# Designing an antibody Fv against a Bacteroidota HMA domain-containing protein

This site on an HMA domain-containing protein from Bacteroidota mixes arginines, acidic residues and exposed backbone with small nonpolar patches. A binder has to cover those patches while compensating the polar groups for the water it displaces.

Target sequence: MNTVFTIEPGVEVLVFRTNIRFKKDLRQVSAALDNTPGIRRWNVDREDTDKVLRIESTRLQPADIIQLITAAGFHCEELPE

Starting antibody Fv: VH: QVQLQESGPGLVKPSETLSLTCTVSGFINPWDLLHWVRQAPGKGLEWLGVIRYDGSPHYNTPFTSRLTISVDTSKNQFSLKLSSVTAADTAVYYCARDESFTPFHWGQGTLVTVSS VL: EIVLTQSPDFQSVTPKEKVTITCRASQSVGKSLHWYQQKPDQSPKLLIKHASTLESGIPSRFSGSGSGTDFTLTINSLEAEDAATYYCQQDFSYPLTFGQGTKLEIK

A model of the two together, with the target as the first chain:
């Protein structure tokens, strides 16, 4: 059995296009995201053209993530479906 | 339907360690946040810190050297230890649970007096 | 650290009147702002979550509004049982912070 169903009720996955590219950028982003209640896990796929930020959120809306990442100095927009 | 109950001694001597336990009834998600907040008599609310049920604490800056918050998942309990207490630590201590999309549900609180 | 400043600190109010309490954040908290009522010798009770969502079981005379830095708690037609201290609280970022409180008394 695959463990994909480990996403529990009350957890949402949010994904964004960003310009987070370098290891030094991850330190700035980590300072913002690790200090935010309600983010369970996050990662950035820096090899993806879109530099996709993936957030597991227990309470945050996409606008909250955009505010955090933009304040940290990076572009952040919700990915289209 | 979720309840929290604080327990521990109501009197602690100066310089000793204040130790409290909060028991949470019902189901707790691993990512739920479990907080300690205190209120000195006649004063406002002061956030002390939090632990995620699956184990990562954050402490308010003034308390980083004296405060330890921990979880015992086998008993649905989380604990506060505050070392080197003084009269300034006299307060009602609350535990609180923060679920997905729902802010604090508070315990009843327990008064801890620091006195010789 | 995000500072929450409530206004007023204290208000003496006649029953049936409309009461407005404000909370101003030192930086944007989005809608991550909550309101609690605390009566003497009781723990705080959640009234309004996420700036404007009424908690289940709370009378409809309570309402909240705002986003970002400026928030308002409104009590339409105050009841005697509403005499209490009211706190705003943000959970946008650590450390979590509370306003200093607004004490309401009945004339």
């Amino acid at each position: 059995m695959n463990t994909v169903f480990t996403i529990e009720p009350g957890v949402e996955v949010l994904v964004f296009r960003t310009n987070i590219r370098f290891k030094k950028d991850l330190r700035q982003v980590s300072a913002a995201l690790d200090n935010t209640p309600g983010i369970r896990r996050w990662n950035v796929d820096r090899e993806d053209t879109d530099k996709v930020l993936r957030i597991e959120s227990t309470r945050l809306q996409p606008a909250d993530i955009i505010q955090l990442i933009t304040a940290a100095g990076f572009h952040c927009e919700e990915l289209p479906e | 339907q979720v309840q929290l109950q604080e327990s521990g001694p109501g009197l602690v001597k100066p310089s000793e360690t204040l130790s409290l336990t909060c028991t949470v009834s019902g189901f707790i998600n691993p990512w739920d946040l479990l907080h300690w907040v205190r209120q000195a008599p006649g004063k406002g609310l002061e956030w002390l810190g939090v632990i995620r049920y699956d184990g990562s604490p954050h402490y308010n800056t003034p308390f980083t050297s004296r405060l330890t918050i921990s979880v015992d998942t086998s008993k649905n309990q989380f604990s506060l230890k505050l070392s080197s207490v003084t009269a300034a630590d006299t307060a009602v201590y609350y535990c609180a649970r923060d679920e997905s999309f729902t802010p604090f549900h508070w315990g009843q609180g327990t008064l801890v007096t620091v006195s010789s | 650290e995000i500072v929450l400043t409530q206004s007023p600190d204290f208000q003496s109010v006649t029953p049936k009147e409309k009461v407005t309490i404000t909370c101003r954040a030192s930086q944007s908290v989005g809608k991550s702002l909550h309101w609690y009522q605390q009566k003497p010798d009781q723990s705080p009770k959640l009234l309004i979550k996420h700036a404007s969502t009424l908690e289940s079981g709370i009378p409809s005379r309570f309402s909240g509004s705002g986003s970002g830095t400026d928030f308002t708690l409104t009590i339409n037609s105050l009841e005697a049982e509403d005499a209490a201290t009211y706190y705003c609280q943000q959970d946008f970022s650590y450390p979590l912070t509370f306003g200093q409180g607004t004490k309401l008394e009945i004339k």

Numbering runs sequentially along each chain. At the start, heavy-chain Trp31 lies against target Glu8, Val11, Arg40 and Thr58, while heavy-chain Asp98 and light-chain Asp91 form salt bridges with target Arg59. Light-chain Phe92 and Tyr94 meet the helices around target Asp64 and Asp34, respectively. All structures here are computed, so every effect on binding is a prediction rather than a measurement.

Round 1. Mutating heavy-chain proline 30 to glutamate, in CDR-H1, raises predicted affinity. Proline has no steady contact, whereas glutamate forms a salt bridge with target Arg41. Neighboring heavy-chain Trp31 gains packing against target Arg41 and Glu56 and a backbone hydrogen bond to Arg40, although some contacts with target Thr58 and Gly10 disappear. The benefit could come from the charge or from freeing the loop of proline. The mutation is kept.

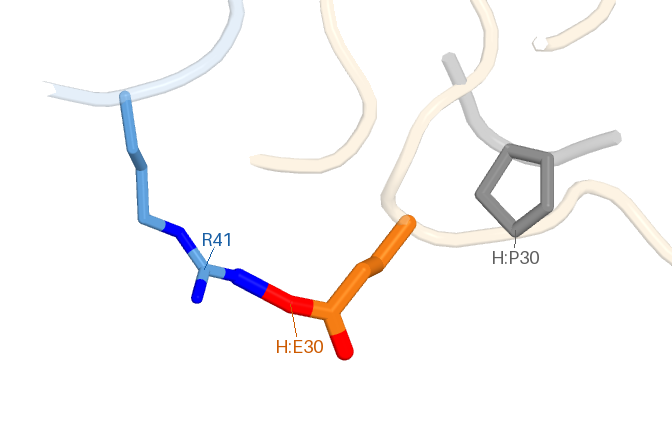
Heavy-chain proline 30 to glutamate beside target Arg41, with the old side chain gray, the new one orange and target residues blue. These views use one predicted model apiece and draw its polar contacts as dashes; the text counts only contacts that most of the models share.

Round 2. Light-chain glycine 30 to arginine, in CDR-L1, is far inferior by the score to the best design so far. Glycine only grazes target Asp64, and the arginine variant cannot be placed reliably. Despite the acid nearby, there may be no room for a long side chain.

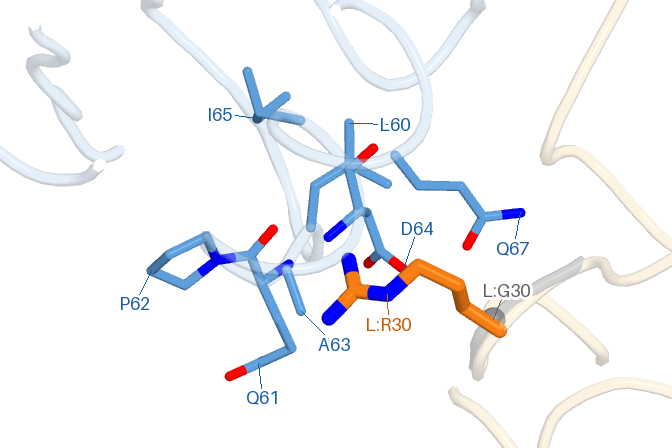
Light-chain glycine 30 to arginine, overlaid on the earlier pose near target Gln61, Asp64 and Gln67.

Round 3. With light-chain tyrosine 94 to aspartate, in CDR-L3, predicted affinity is much lower. Tyrosine packs against target Asn35 and Pro37 while its backbone hydrogen-bonds to Asn35. The variant has no dependable pose, suggesting that the ring helps hold this backbone pairing in place.

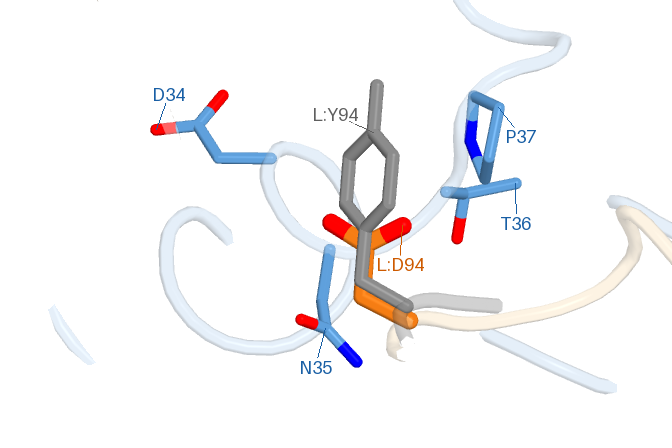
Light-chain tyrosine 94 to aspartate, overlaid on the earlier pose near target Asn35 and Pro37.

Round 4. Heavy-chain serine 100 to phenylalanine, in CDR-H3, sharply lowers predicted affinity. Serine hydrogen-bonds to the backbone of target Pro9. Phenylalanine lacks the hydroxyl and may crowd the loop, though the modeled complex is too uncertain to show this.

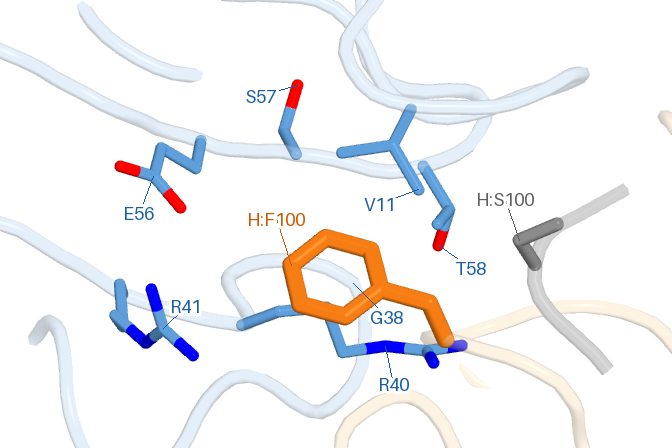
Heavy-chain serine 100 to phenylalanine, overlaid on the earlier pose near target Val11, Arg40 and Thr58.

Round 5. Changing heavy-chain aspartate 98 to glutamine, in CDR-H3, gives a design inferior by the score. Aspartate pairs with both target Arg40 and Arg59, while neutral glutamine merely brushes Arg59. The salt bridge from heavy-chain Glu30 to target Arg41 also disappears. The lost charge pairs probably explain the decline.

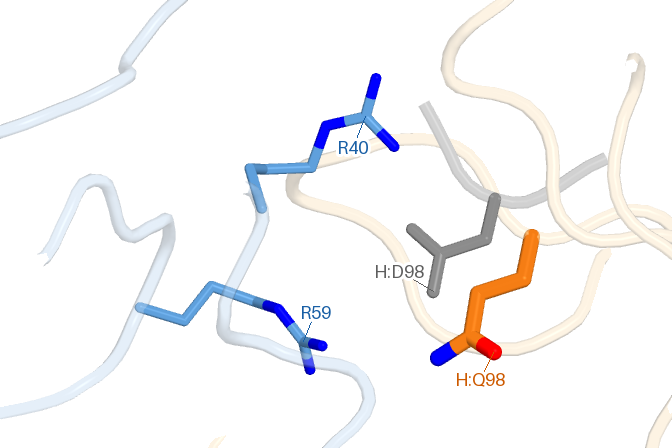
Heavy-chain aspartate 98 to glutamine, with target Arg40 and Arg59.

Round 6. Light-chain tyrosine 94 to threonine is far inferior by the score. No trustworthy complex emerges. Threonine is uncharged, so aspartate's charge alone cannot account for the trouble at this position. Both probably miss the ring's packing against target Asn35 and Pro37.

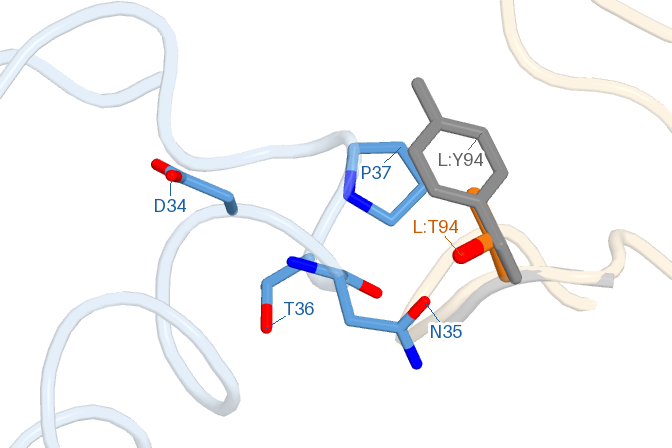
Light-chain tyrosine 94 to threonine, overlaid on the earlier pose near target Asn35 and Pro37.

Round 7. Heavy-chain aspartate 98 to glutamate makes predicted affinity much lower. The charge is preserved, yet the pose becomes uncertain. Pairing with target Arg40 and Arg59 seems to depend on aspartate's shorter reach. The contacts do not explain why glutamate fares worse than glutamine.

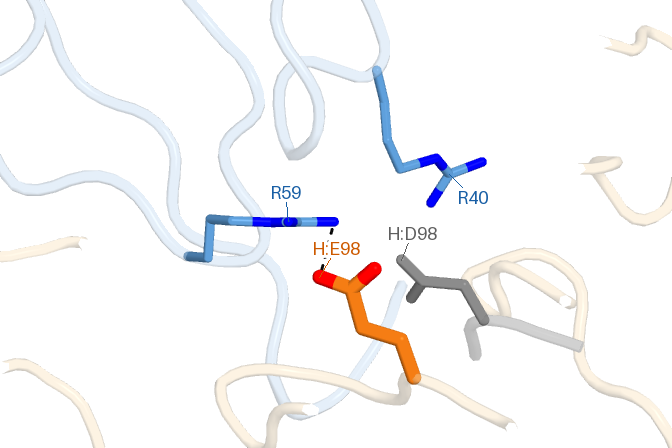
Heavy-chain aspartate 98 to glutamate, with target Arg40 and Arg59.

Round 8. For light-chain histidine 50 to tyrosine, in CDR-L2, predicted affinity is lower. Either ring rests against target Arg59. Some contacts form elsewhere, but heavy-chain Trp31 loses its backbone hydrogen bond to target Arg40 and its packing against Arg41 and Glu56. The larger ring may nudge the whole interface.

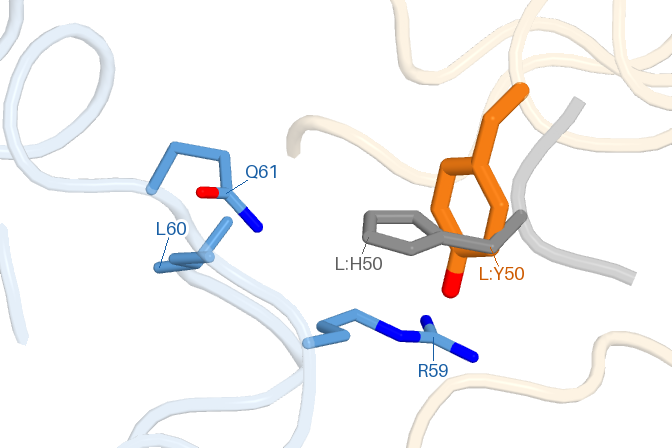
Light-chain histidine 50 to tyrosine, with target Arg59, Leu60 and Gln61.

Round 9. Heavy-chain aspartate 98 to proline comes out far inferior by the score. The model finds no reliable placement. Proline cannot form the salt bridges to target Arg40 and Arg59, and its restricted backbone may also distort CDR-H3.

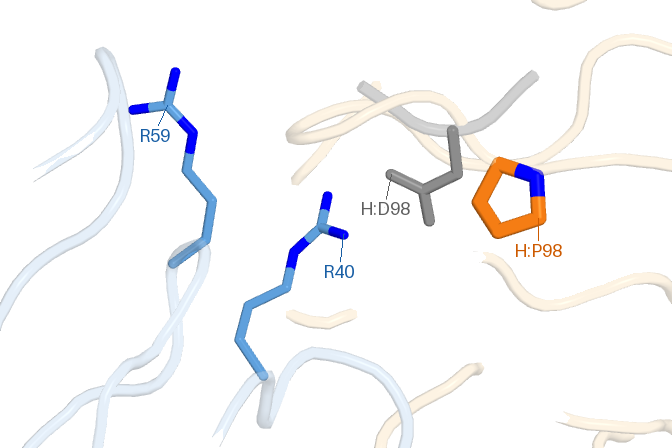
Heavy-chain aspartate 98 to proline, with target Arg40 and Arg59.

Round 10. Heavy-chain phenylalanine 101 to threonine, in CDR-H3, is superior by the score. Both residues lie against target Pro9, so the contacts leave the gain unexplained. Perhaps the loop accommodates a smaller side chain more easily. This mutation joins heavy-chain Glu30 in the best design so far.

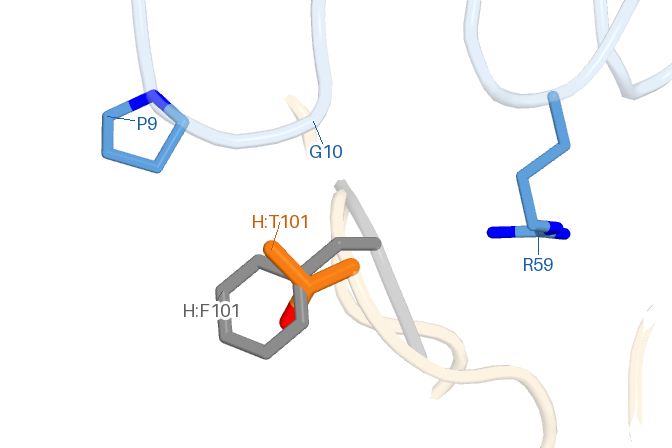
Heavy-chain phenylalanine 101 to threonine, with target Pro9, Gly10 and Arg59.

Round 11. Mutating heavy-chain aspartate 32 to glutamate, in CDR-H1, leaves predicted affinity about the same. Each acid only skims target Arg40, and the extra length creates no salt bridge. Aspartate stays.

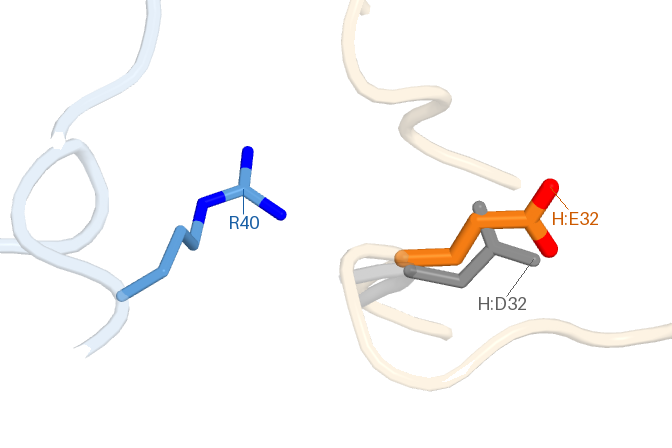
Heavy-chain aspartate 32 to glutamate, with target Arg40.

Round 12. With light-chain histidine 50 to serine, predicted affinity is higher. Serine gives up most of histidine's contact with target Arg59, but heavy-chain Ser100 gains a backbone hydrogen bond to that arginine. Together with the tyrosine result, this suggests that a small residue leaves the arginine room to settle against CDR-H3. The mutation is carried forward.

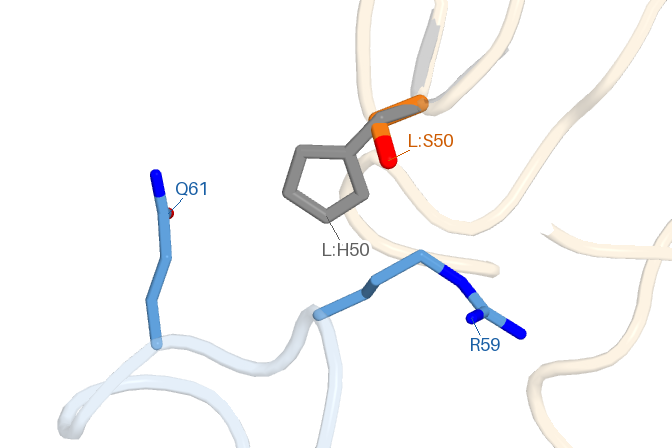
Light-chain histidine 50 to serine, with target Arg59 and Gln61.

Round 13. Heavy-chain histidine 58 to lysine, in CDR-H2, is roughly level by the score. A hydrogen bond to the backbone of target Asp34 gives way to glancing contact with Asp34 and Asn35, so that bond appears dispensable. Histidine is retained.

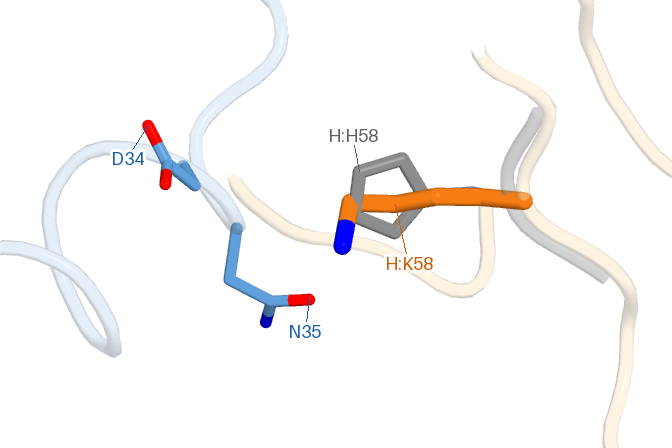
Heavy-chain histidine 58 to lysine, with target Asp34 and Asn35.

Round 14. Changing light-chain aspartate 91 to tryptophan, in CDR-L3, lowers predicted affinity. Packing replaces the salt bridge with target Arg59, and light-chain Phe92 loses touch with target Leu60. Aromatic rings can pair well with arginine, but this one seems a poor substitute for a compact acid.

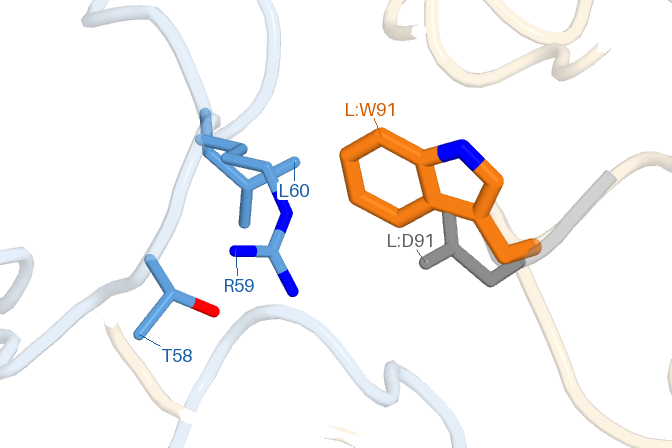
Light-chain aspartate 91 to tryptophan, with target Thr58, Arg59 and Leu60.

Round 15. Heavy-chain leucine 33 to proline, in CDR-H1, is inferior by the score. Leucine nestles against target Pro37 and Arg40, whereas proline hardly reaches Arg40. Heavy-chain Trp31 loses target Ile7 and Val11, and heavy-chain Arg52 moves its hydrogen bond from the backbone of target Arg40 to Ile39. Both lost packing and a reshaped loop may contribute.

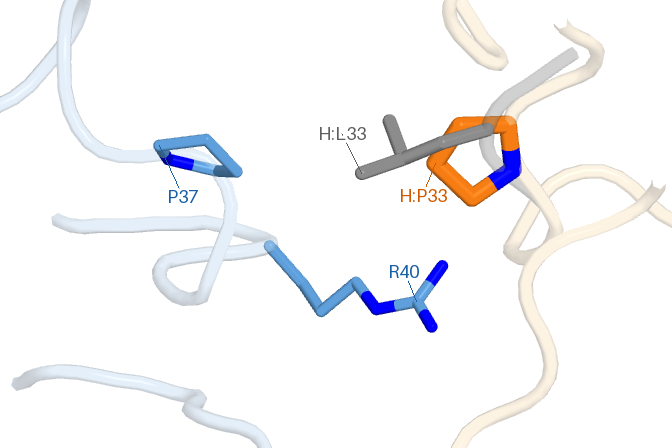
Heavy-chain leucine 33 to proline, with target Pro37 and Arg40.

Round 16. After heavy-chain glutamate 30 to valine, predicted affinity is essentially unchanged. The salt bridge to target Arg41 vanishes, heavy-chain Trp31 gains a hydrogen bond to target Glu56, and light-chain Phe92 loses target Leu68. The gain in round 1 may therefore owe more to removing proline than to adding charge. Glutamate remains.

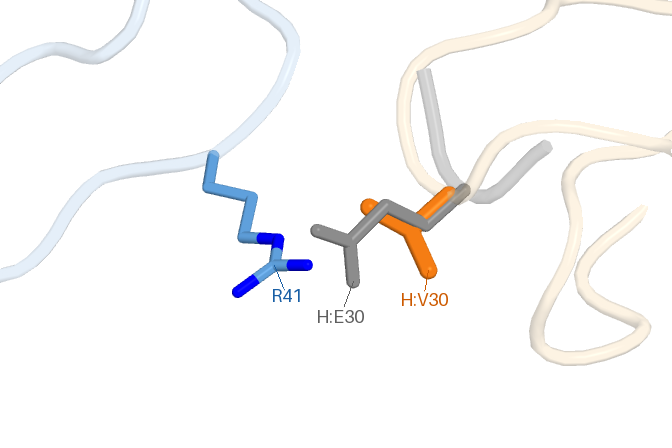
Heavy-chain glutamate 30 to valine, with target Arg41.

Round 17. Heavy-chain threonine 101 to leucine is comparable by the score. Leucine keeps the contact with target Pro9 and adds Gly10, without evident benefit. The position seems to accept either polar or nonpolar side chains smaller than phenylalanine. Threonine is kept.

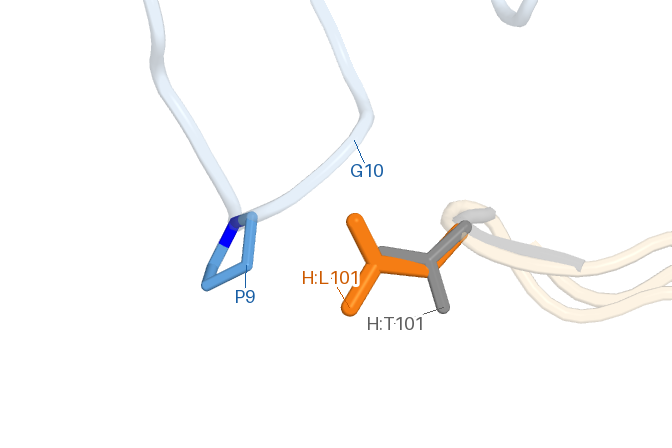
Heavy-chain threonine 101 to leucine, with target Pro9 and Gly10.

Round 18. Light-chain tyrosine 94 to aspartate, now made in the updated design, gives much lower predicted affinity. Tyrosine's contacts with target Asn35 and Pro37 are gone, and aspartate finds no steady partner. The pose shifts, and heavy-chain Trp31 loses target Ile7, supporting the idea that tyrosine helps orient the antibody.

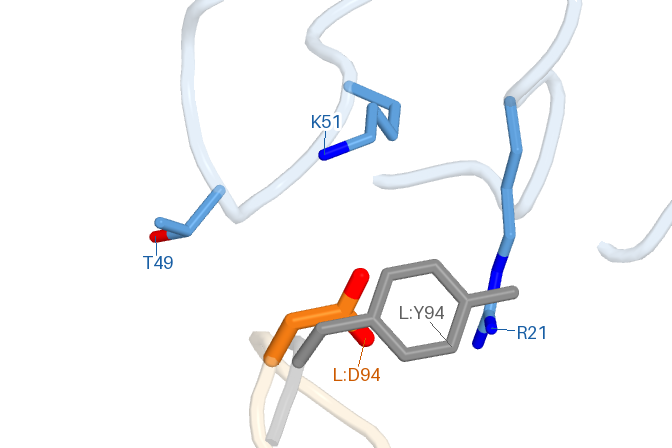
Light-chain tyrosine 94 to aspartate, with the old binder overlaid on the new pose near target Arg21, Thr49 and Lys51.

The best design overall combines heavy-chain proline 30 to glutamate, heavy-chain phenylalanine 101 to threonine and light-chain histidine 50 to serine. It is far superior to the start by the score, and its interface is predicted with confidence.

Final sequence: VH: QVQLQESGPGLVKPSETLSLTCTVSGFINEWDLLHWVRQAPGKGLEWLGVIRYDGSPHYNTPFTSRLTISVDTSKNQFSLKLSSVTAADTAVYYCARDESTTPFHWGQGTLVTVSS VL: EIVLTQSPDFQSVTPKEKVTITCRASQSVGKSLHWYQQKPDQSPKLLIKSASTLESGIPSRFSGSGSGTDFTLTINSLEAEDAATYYCQQDFSYPLTFGQGTKLEIK

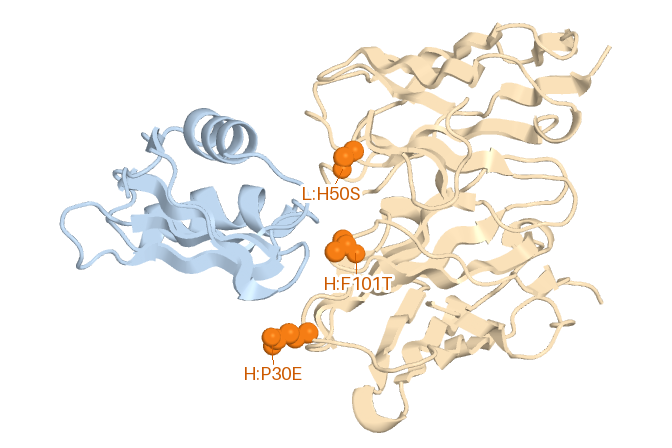
The final complex, with the target pale blue, the binder pale orange and side chains that differ from the start as orange spheres.

The predictions favor a binder that meets target Arg40 and Arg59 with short acids: heavy-chain Asp98 for both and light-chain Asp91 for Arg59. They also favor light-chain Tyr94 against target Asn35 and Pro37, nonpolar heavy-chain Leu33 against target Pro37 and Arg40, and small, polar heavy-chain Ser100 beside target Pro9. Heavy-chain Trp31 and light-chain Phe92 supply broad aromatic packing, though neither is tested by mutation.

Around these contacts, the models prefer a small residue at light-chain 50, threonine or leucine at heavy-chain 101, and glutamate or valine at heavy-chain 30. They argue against proline at heavy-chain 30, 33 or 98, and against bulk at heavy-chain 100 or light-chain 30, 50 or 91. Lengthening heavy-chain Asp98 and removing the ring of light-chain Tyr94 are likewise predicted to weaken binding.